# Minibinder substitutions against a Shewanella MarR family regulator

The target is a MarR family transcriptional regulator from Shewanella.

Target sequence: MSPTAGNLKSELAKLLVQNERLLDKKLESALQQRKKTLGNVQWRILTNLIEASEGLSMKDLSLLTHTNDSTLTKVVDKLVNDSLVYRRPHPKDRRKILIISSSKGKALHAKLESDVNQCYEKMFEPLSAQQMKSLQNILQTLNNEGSLTL

Starting binder sequence: MHSALKSRLKNSMKEAIGSGLSIEEAIRQFAKRFDDYAPGALKIFIRLGRQIAEENASDPALAEFARRFIEALQEELRRRAQ

Predicted starting complex, target first:
Amino acid sequence: MSPTAGNLKSELAKLLVQNERLLDKKLESALQQRKKTLGNVQWRILTNLIEASEGLSMKDLSLLTHTNDSTLTKVVDKLVNDSLVYRRPHPKDRRKILIISSSKGKALHAKLESDVNQCYEKMFEPLSAQQMKSLQNILQTLNNEGSLTL
Amino acid sequence: MHSALKSRLKNSMKEAIGSGLSIEEAIRQFAKRFDDYAPGALKIFIRLGRQIAEENASDPALAEFARRFIEALQEELRRRAQ
Repeated sequence: MSPTAGNLKSELAKLLVQNERLLDKKLESALQQRKKTLGNVQWRILTNLIEASEGLSMKDLSLLTHTNDSTLTKVVDKLVNDSLVYRRPHPKDRRKILIISSSKGKALHAKLESDVNQCYEKMFEPLSAQQMKSLQNILQTLNNEGSLTL
Repeated sequence: MHSALKSRLKNSMKEAIGSGLSIEEAIRQFAKRFDDYAPGALKIFIRLGRQIAEENASDPALAEFARRFIEALQEELRRRAQ
């Protein structure tokens, strides 16, 4: 590997980390404007639960949010304590617990959704449509990390 | 919102296609790996499978595998509803 190629890969890694941190801070700020804040992981959990109105197991949420089991448990417990989600036994297998968004959780998500979308619009505003498509393809290539682990 | 998951699902389909199994057996084994997920999650995987089929129409083996995967998950959902 040439020194120039090695330096570029190192710089790209730093830029990806910096941009992830920048996005995370902007989203956290948008979510926190209303004093009763959601974290980014809580937001992702609620978004998935709203799409899957019948409920999701903890295993489902771990896969869908890319969040390890211990972190997910703590975050779901907080969402339950805030009455934004609730737990329900699966109708056909009572050992399985489903997590379901509450009406309060749905209302909070709807209230914050425009702030989150505006954050995304601002982040990508400097890019043309062609640049955004190219970036998408590049990031998908990098995300080709292998197969699903089920 | 599931772009990384879709990419990994697509890669898993490609691996199943290249496994050396018949297409029928590859689909059956692949779909069986999803039995442990709730109906809501299976519906998300069905949506992702549709996107894969639509976005990869130029790869007929992949598009057909994705369509057959969708059918297998829909059948599993129907079986659970009985």

All structures here are computed models, and the binding outcomes are predictions drawn from them, not measurements.

## Helix 1 and the loop after helix 2

The first variant carries L5N in the binder's helix 1, where the leucine rests against target L63 and L148. L5N is likely a major setback, and the binder can no longer be placed reliably on the target. A small polar amide is probably a poor partner for these leucines.

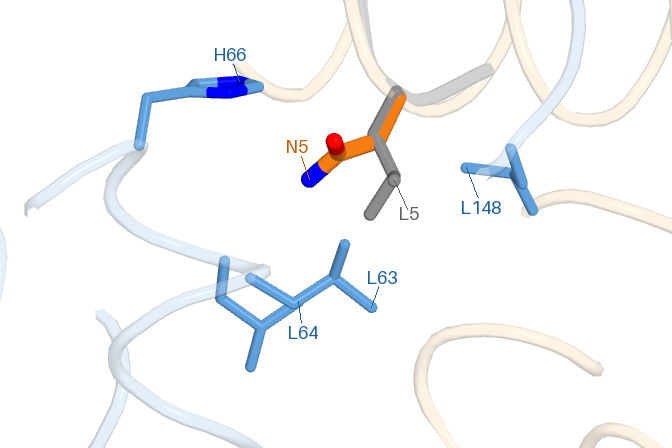
L5N laid onto the earlier design's pose near target L63, L64 and L148, with the old side chain gray, the new one orange and the target blue. The close-ups each come from a single predicted structure, whose polar contacts are dashed; a bond that most other predictions lack is treated as absent in the text.

The starting design remains the current lead and receives S7K+R8M+F34R+D36E. S7 grazes target Q140, N143 and N144, while R8 lies against S147 and L148 and hydrogen-bonds to the S147 backbone. F34 covers target L148 and L150, and D36 forms a salt bridge with K59. The set is likely very detrimental to binding, and no dependable arrangement emerges. Putting a charge in place of F34's hydrophobic ring is one plausible cause, but the substitutions cannot be separated.

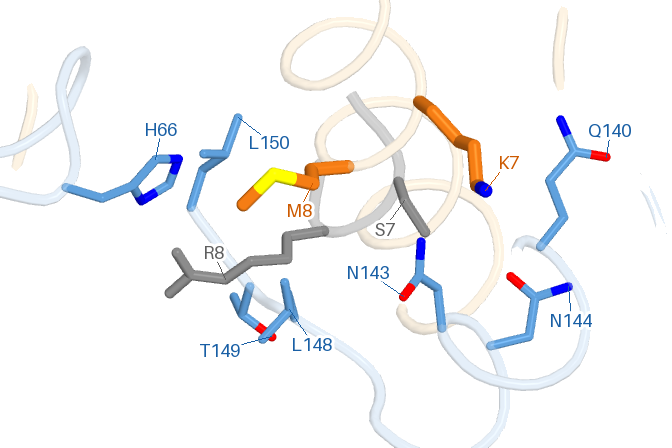
R8M and S7K near target N143, N144 and L148.

Y37H changes a loop tyrosine that leans on target K59, D60, L63 and L150. It is predicted to stabilize the complex and becomes the current lead. The histidine stays against K59 and L150 and hydrogen-bonds to D60, while binder R33 loses its side-on contact with L150. The smaller ring probably positions a hydrogen-bond donor well for the aspartate.

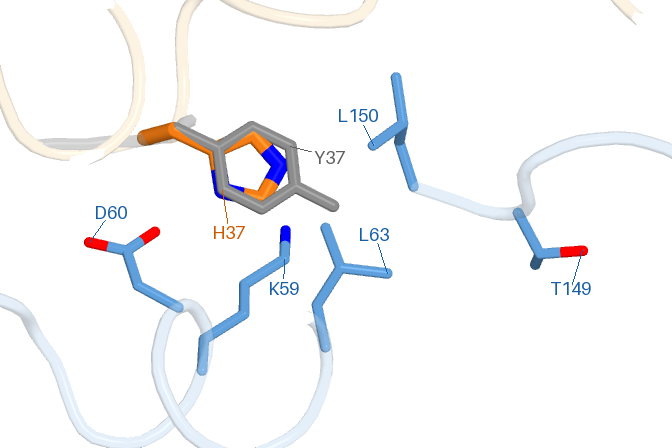
Y37H beside target K59, D60, L63 and L150.

## The target's C-terminal tail and the area around E51

In S12A+I27V+R33K+R47K, binder S12 and R33 start out hydrogen-bonded to the backbone of target L148. I27 has no lasting partner on the target, and R47 pairs with E51. Predicted binding is on par with the current lead, which stays. A12 now touches L148, K33 touches L150, and K47 keeps the salt bridge. Nonpolar contact may be compensating for the lost hydrogen bonds to the tail.

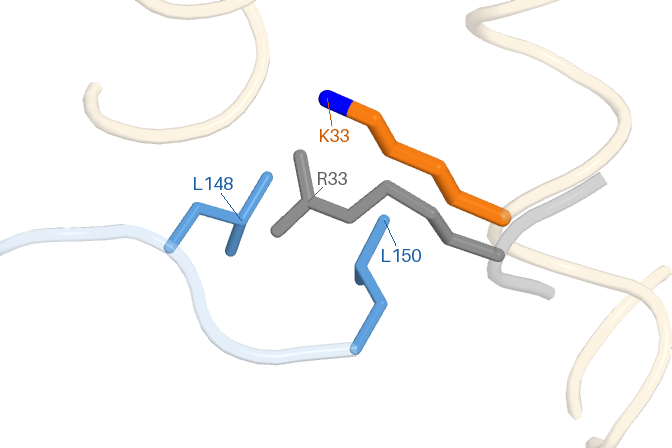
R33K with target L148 and L150.

A4E+N11H+I44T+A81V alters three binder residues that only skim the target: A4 at N143, N11 at N144 through G146, and A81 at K92. The fourth, I44, sits firmly against target E51 and L64. The variant is expected to fall far short of the current lead. E4, H11 and V81 remain peripheral, T44 only brushes L64, and binder L5, S12 and R33 lose contacts with L148. I44T is the natural suspect, since threonine offers less hydrophobic surface, but it is not tested alone.

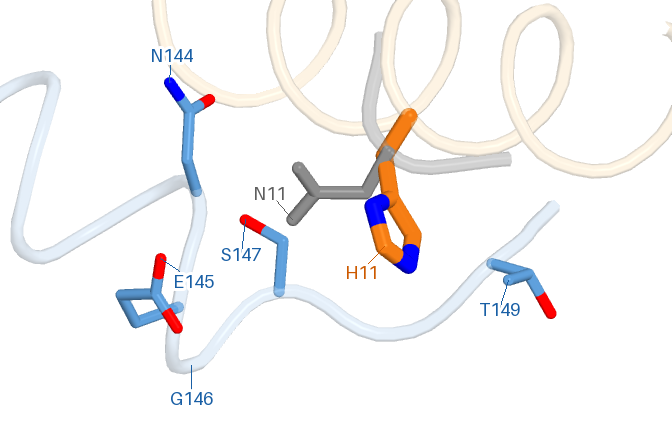
N11H near target N144, S147 and T149.

K10R changes a helix 1 lysine with no persistent target contact. Predicted affinity does not move appreciably, and the lead is unchanged. The arginine hydrogen-bonds to target N144, but such a bond may do little more than replace one to water.

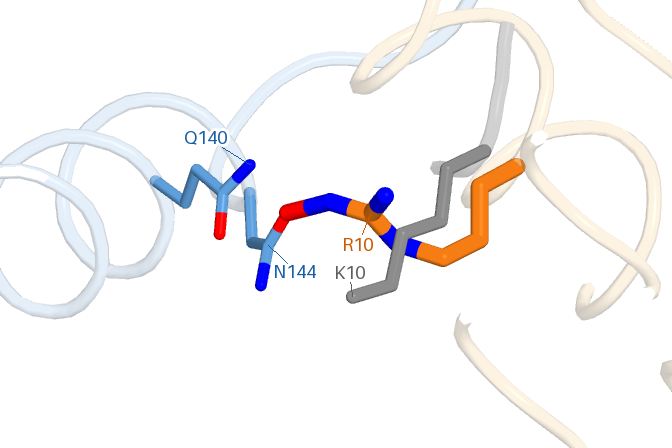
K10R near target Q140 and N144.

R47K, now alone, replaces the helix 3 arginine paired with target E51. It is likely a wash and is not kept. Lysine makes the same salt bridge, so either cation seems to serve.

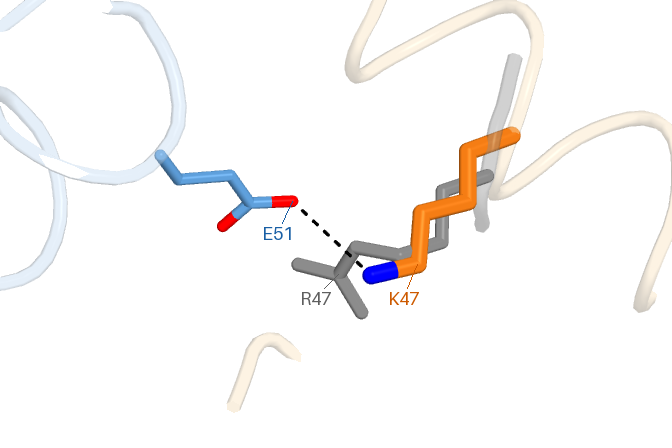
R47K opposite target E51.

## Helix 3 and the face of helix 1

E15N+P39K+G40Y+A81W changes binder residues that only graze the target: E15 at S147, P39 at E54 and H90, G40 at A52 and E54 through L56, and A81 at K92. The combination is likely highly detrimental to binding, and the model finds no convincing placement. A tyrosine may not fit where glycine lies so close to the target's loop, though the other substitutions could contribute.

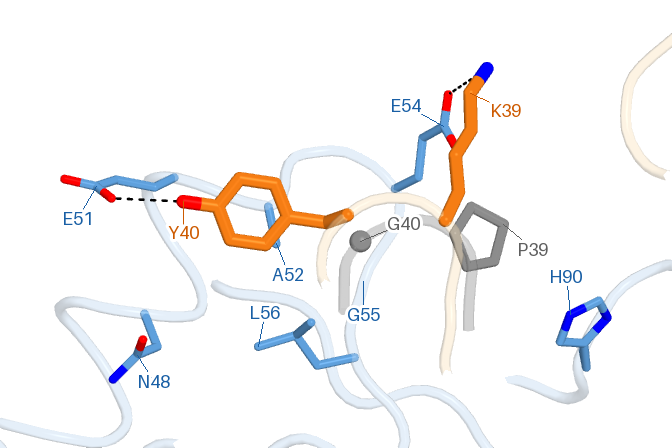
G40Y and P39K near target A52, E54, G55, L56 and H90.

E55Q neutralizes a helix 3 glutamate that has no regular target partner. It leaves the predicted stability of the complex about the same and is set aside. Q55 brushes target Q140, and binder N11 gains a hydrogen bond to N144. The charge here seems to matter little.

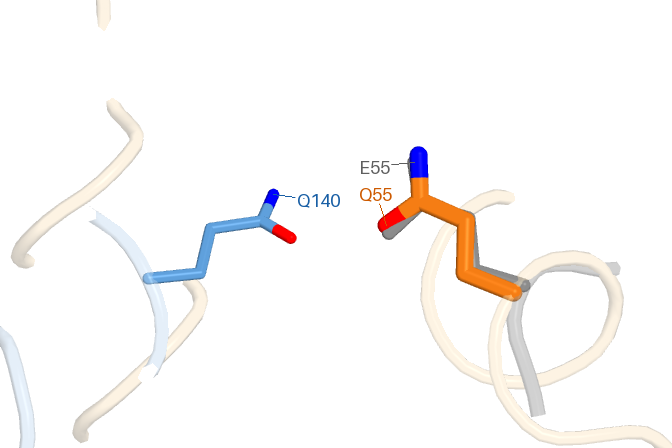
E55Q near target Q140.

In S3T+R8G+R47E+E55D, binder S3 and E55 start without lasting contacts, R8 lies against target L148, and R47 pairs with E51. Predicted binding is worse than the current lead's. T3 reaches target Q140 and G8 makes a backbone-to-backbone hydrogen bond with L148, but E47 and D55 find no partner. Reversing the charge opposite E51 could explain the decline, as could putting a flexible glycine into helix 1.

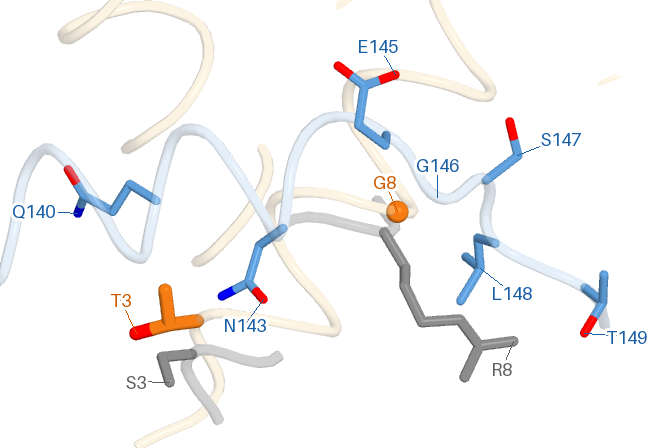
R8G and S3T near target Q140, S147 and L148.

L5K+L9I+S12K+K43Y combines helix 1 and helix 3 substitutions. Binder L5 touches target L63 and L148, L9 touches L148, S12 bonds to that residue's backbone, and K43 pairs with E54. The variant is expected to fall far below the current lead and has no well-defined binding mode. L5K is not isolated, but together with L5N it suggests that polar side chains do not suit position 5.

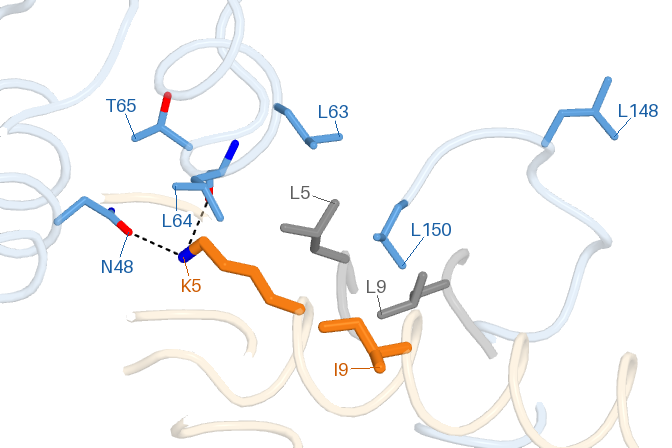
L5K and L9I near target L63, L64, L148 and L150.

K10R+P39D+F45L+R47K starts with binder K10 free of steady contacts, P39 skimming target E54 and H90, F45 against L63, and R47 paired with E51. Predicted affinity moves upward, and all four substitutions enter the current lead. R10 has no stable partner, L45 grazes L150, K47 keeps its salt bridge, and the backbone of binder D35 gains a hydrogen bond to target K96. D39 sits near the like-charged E54, so the contacts do not readily explain the gain. K10R and R47K were each neutral alone, which points tentatively to P39D or F45L. Aspartate often suits the start of a helix, where D39 lies.

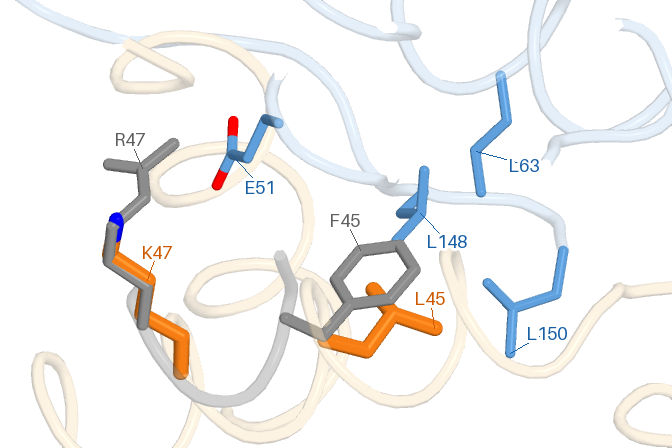
F45L and R47K with target E51, L63, L148 and L150.

## The binder's helices and the surface around D60

L9I replaces a helix 1 leucine resting on target L148. It is likely a wash and is not retained. Isoleucine keeps that contact, although binder H37 loses touch with L63. Either aliphatic shape seems adequate.

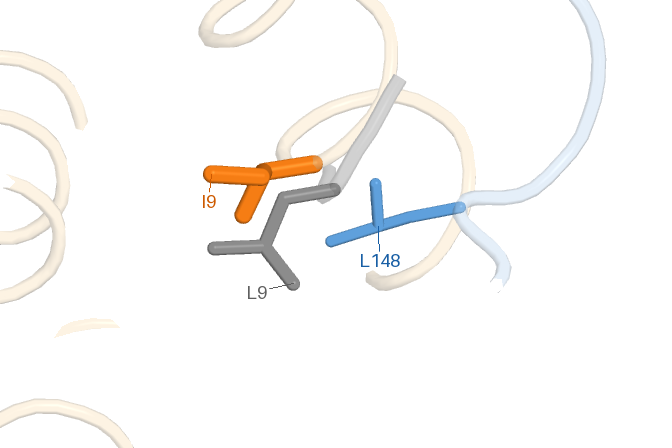
L9I beside target L148.

I27V trims a helix 2 residue that does not engage the target. It is likely beneficial for binding and joins the current lead. V27 makes no contact either, but helix 1 changes partners: binder S7 and R10 engage target N144, R8 trades E145 and L148 for L150, and L5 leaves L148. The effect is presumably indirect, perhaps through the binder's internal packing. It may also depend on context, since the earlier combination containing I27V was neutral.

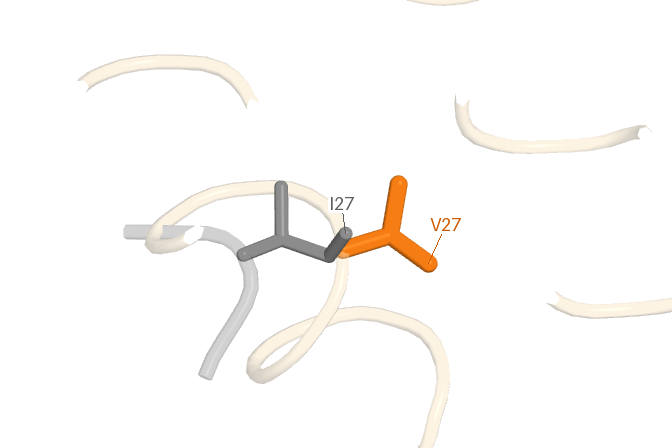
I27V, with no target residue close enough to be drawn.

K43A removes the helix 3 lysine that forms a salt bridge with target E54. The complex is predicted to be about as stable as before, and the lead keeps K43. Alanine makes no replacement contact, so this salt bridge appears to contribute little.

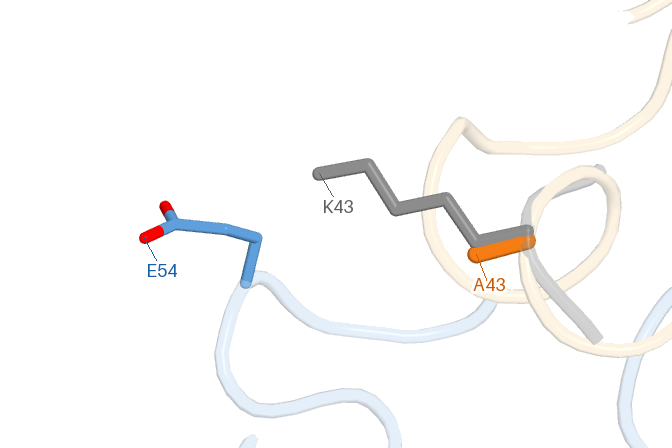
K43A opposite target E54.

A41I enlarges a helix 3 alanine lying against target D60. Predicted binding is far worse than the current lead's. Isoleucine touches L56 and L64 as well as D60, but the binder loses contacts from H2 to N48, L5 to L64 and I44 to E51. The branched side chain probably acts as a wedge, pushing the neighboring surfaces apart.

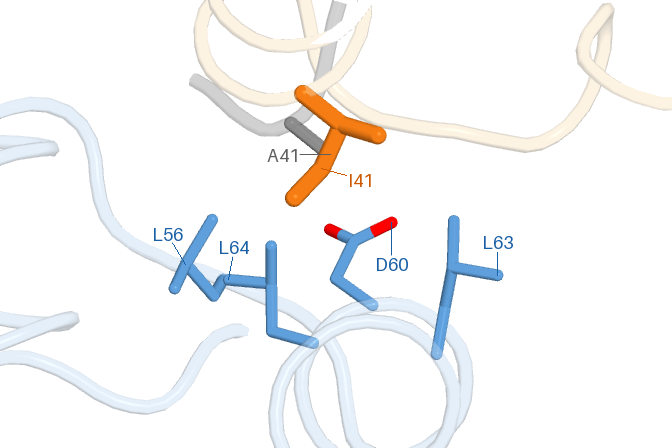
A41I among target L56, D60, L63 and L64.

## Polar edges of the interface

K47R restores arginine where the binder's lysine pairs with target E51. The variant is expected to equal the current lead, which keeps K47. The salt bridge persists, again suggesting that charge matters more than shape here.

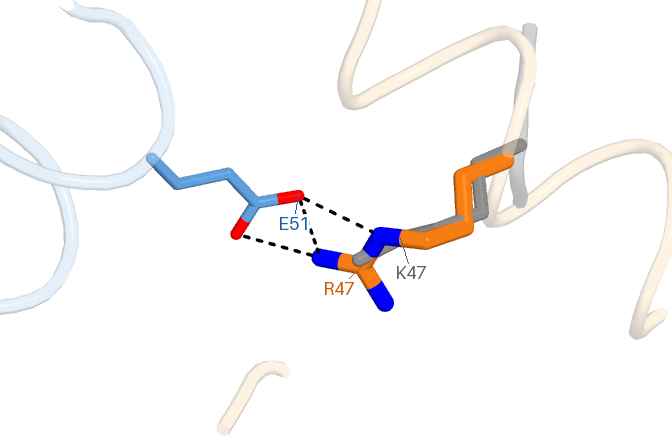
K47R facing target E51.

S7P replaces a helix 1 serine that now touches target N143 and hydrogen-bonds to N144. Predicted affinity stays about level, and the serine is retained. Proline lies against N143, N144 and S147, and binder M1 gains contact with E51. These contacts may offset the lost hydrogen bond.

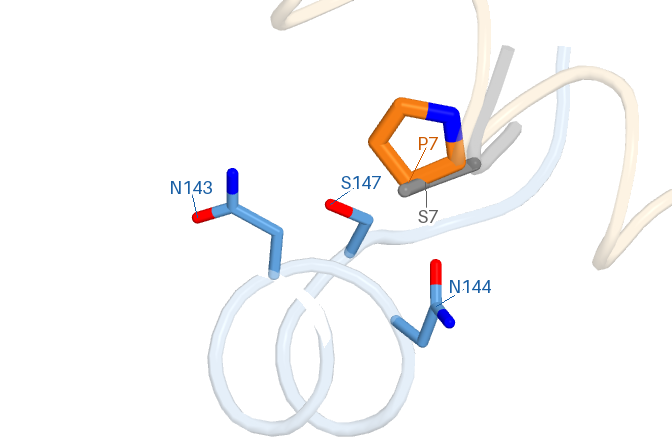
S7P beside target N143, N144 and S147.

E55D shortens a glutamate that, in the current lead, hydrogen-bonds to target Q140. It is likely neutral for binding and is not adopted. Aspartate loses the contact, suggesting that the bond is dispensable.

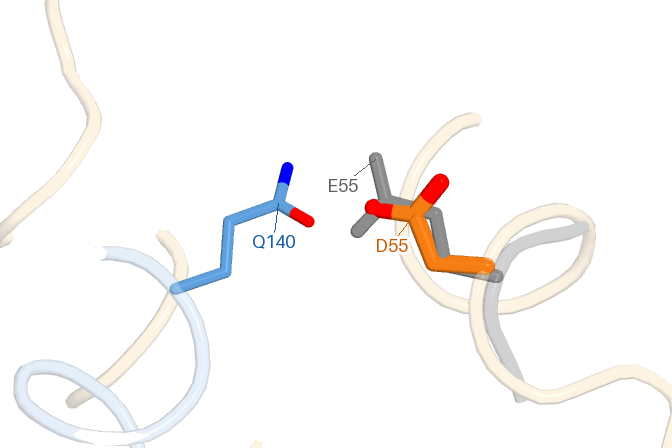
E55D near target Q140.

## What the target wants

The best design carries K10R+I27V+Y37H+P39D+F45L+R47K. It is predicted to bind far better than the starting design, with a confidently modeled interface.

Final binder sequence: MHSALKSRLRNSMKEAIGSGLSIEEAVRQFAKRFDDHADGALKILIKLGRQIAEENASDPALAEFARRFIEALQEELRRRAQ

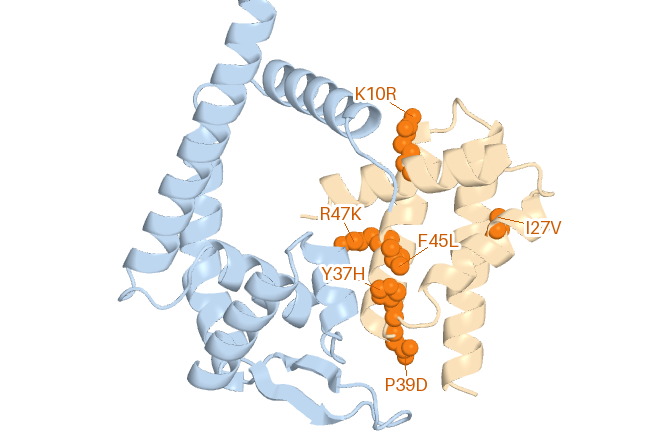
The final complex, with the target pale blue, the binder pale orange and the side chains that differ from the start as orange spheres.

The predictions favor hydrophobic cover for target L63 and L64, supplied by binder L5, I44 and L45, with F34 against L150 in the tail. The evidence is clearest for L5, as the others were changed only in combinations. At target D60, the models prefer histidine to tyrosine at binder position 37 and a small residue at 41, with the A38 backbone adding a hydrogen bond. Binder D36 pairs with target K59 and K96, and either lysine or arginine at 47 suits E51. Away from the interface, valine is favored at 27 in this background.

Individual polar contacts from binder positions 7, 10, 43 and 55 appear to matter little. The predictions argue most clearly against a polar residue at 5 and added bulk at 41. Less certainly, they disfavor a large side chain at 40, loss of hydrophobic surface at 34 or 44, glycine at 8 and an acid at 47.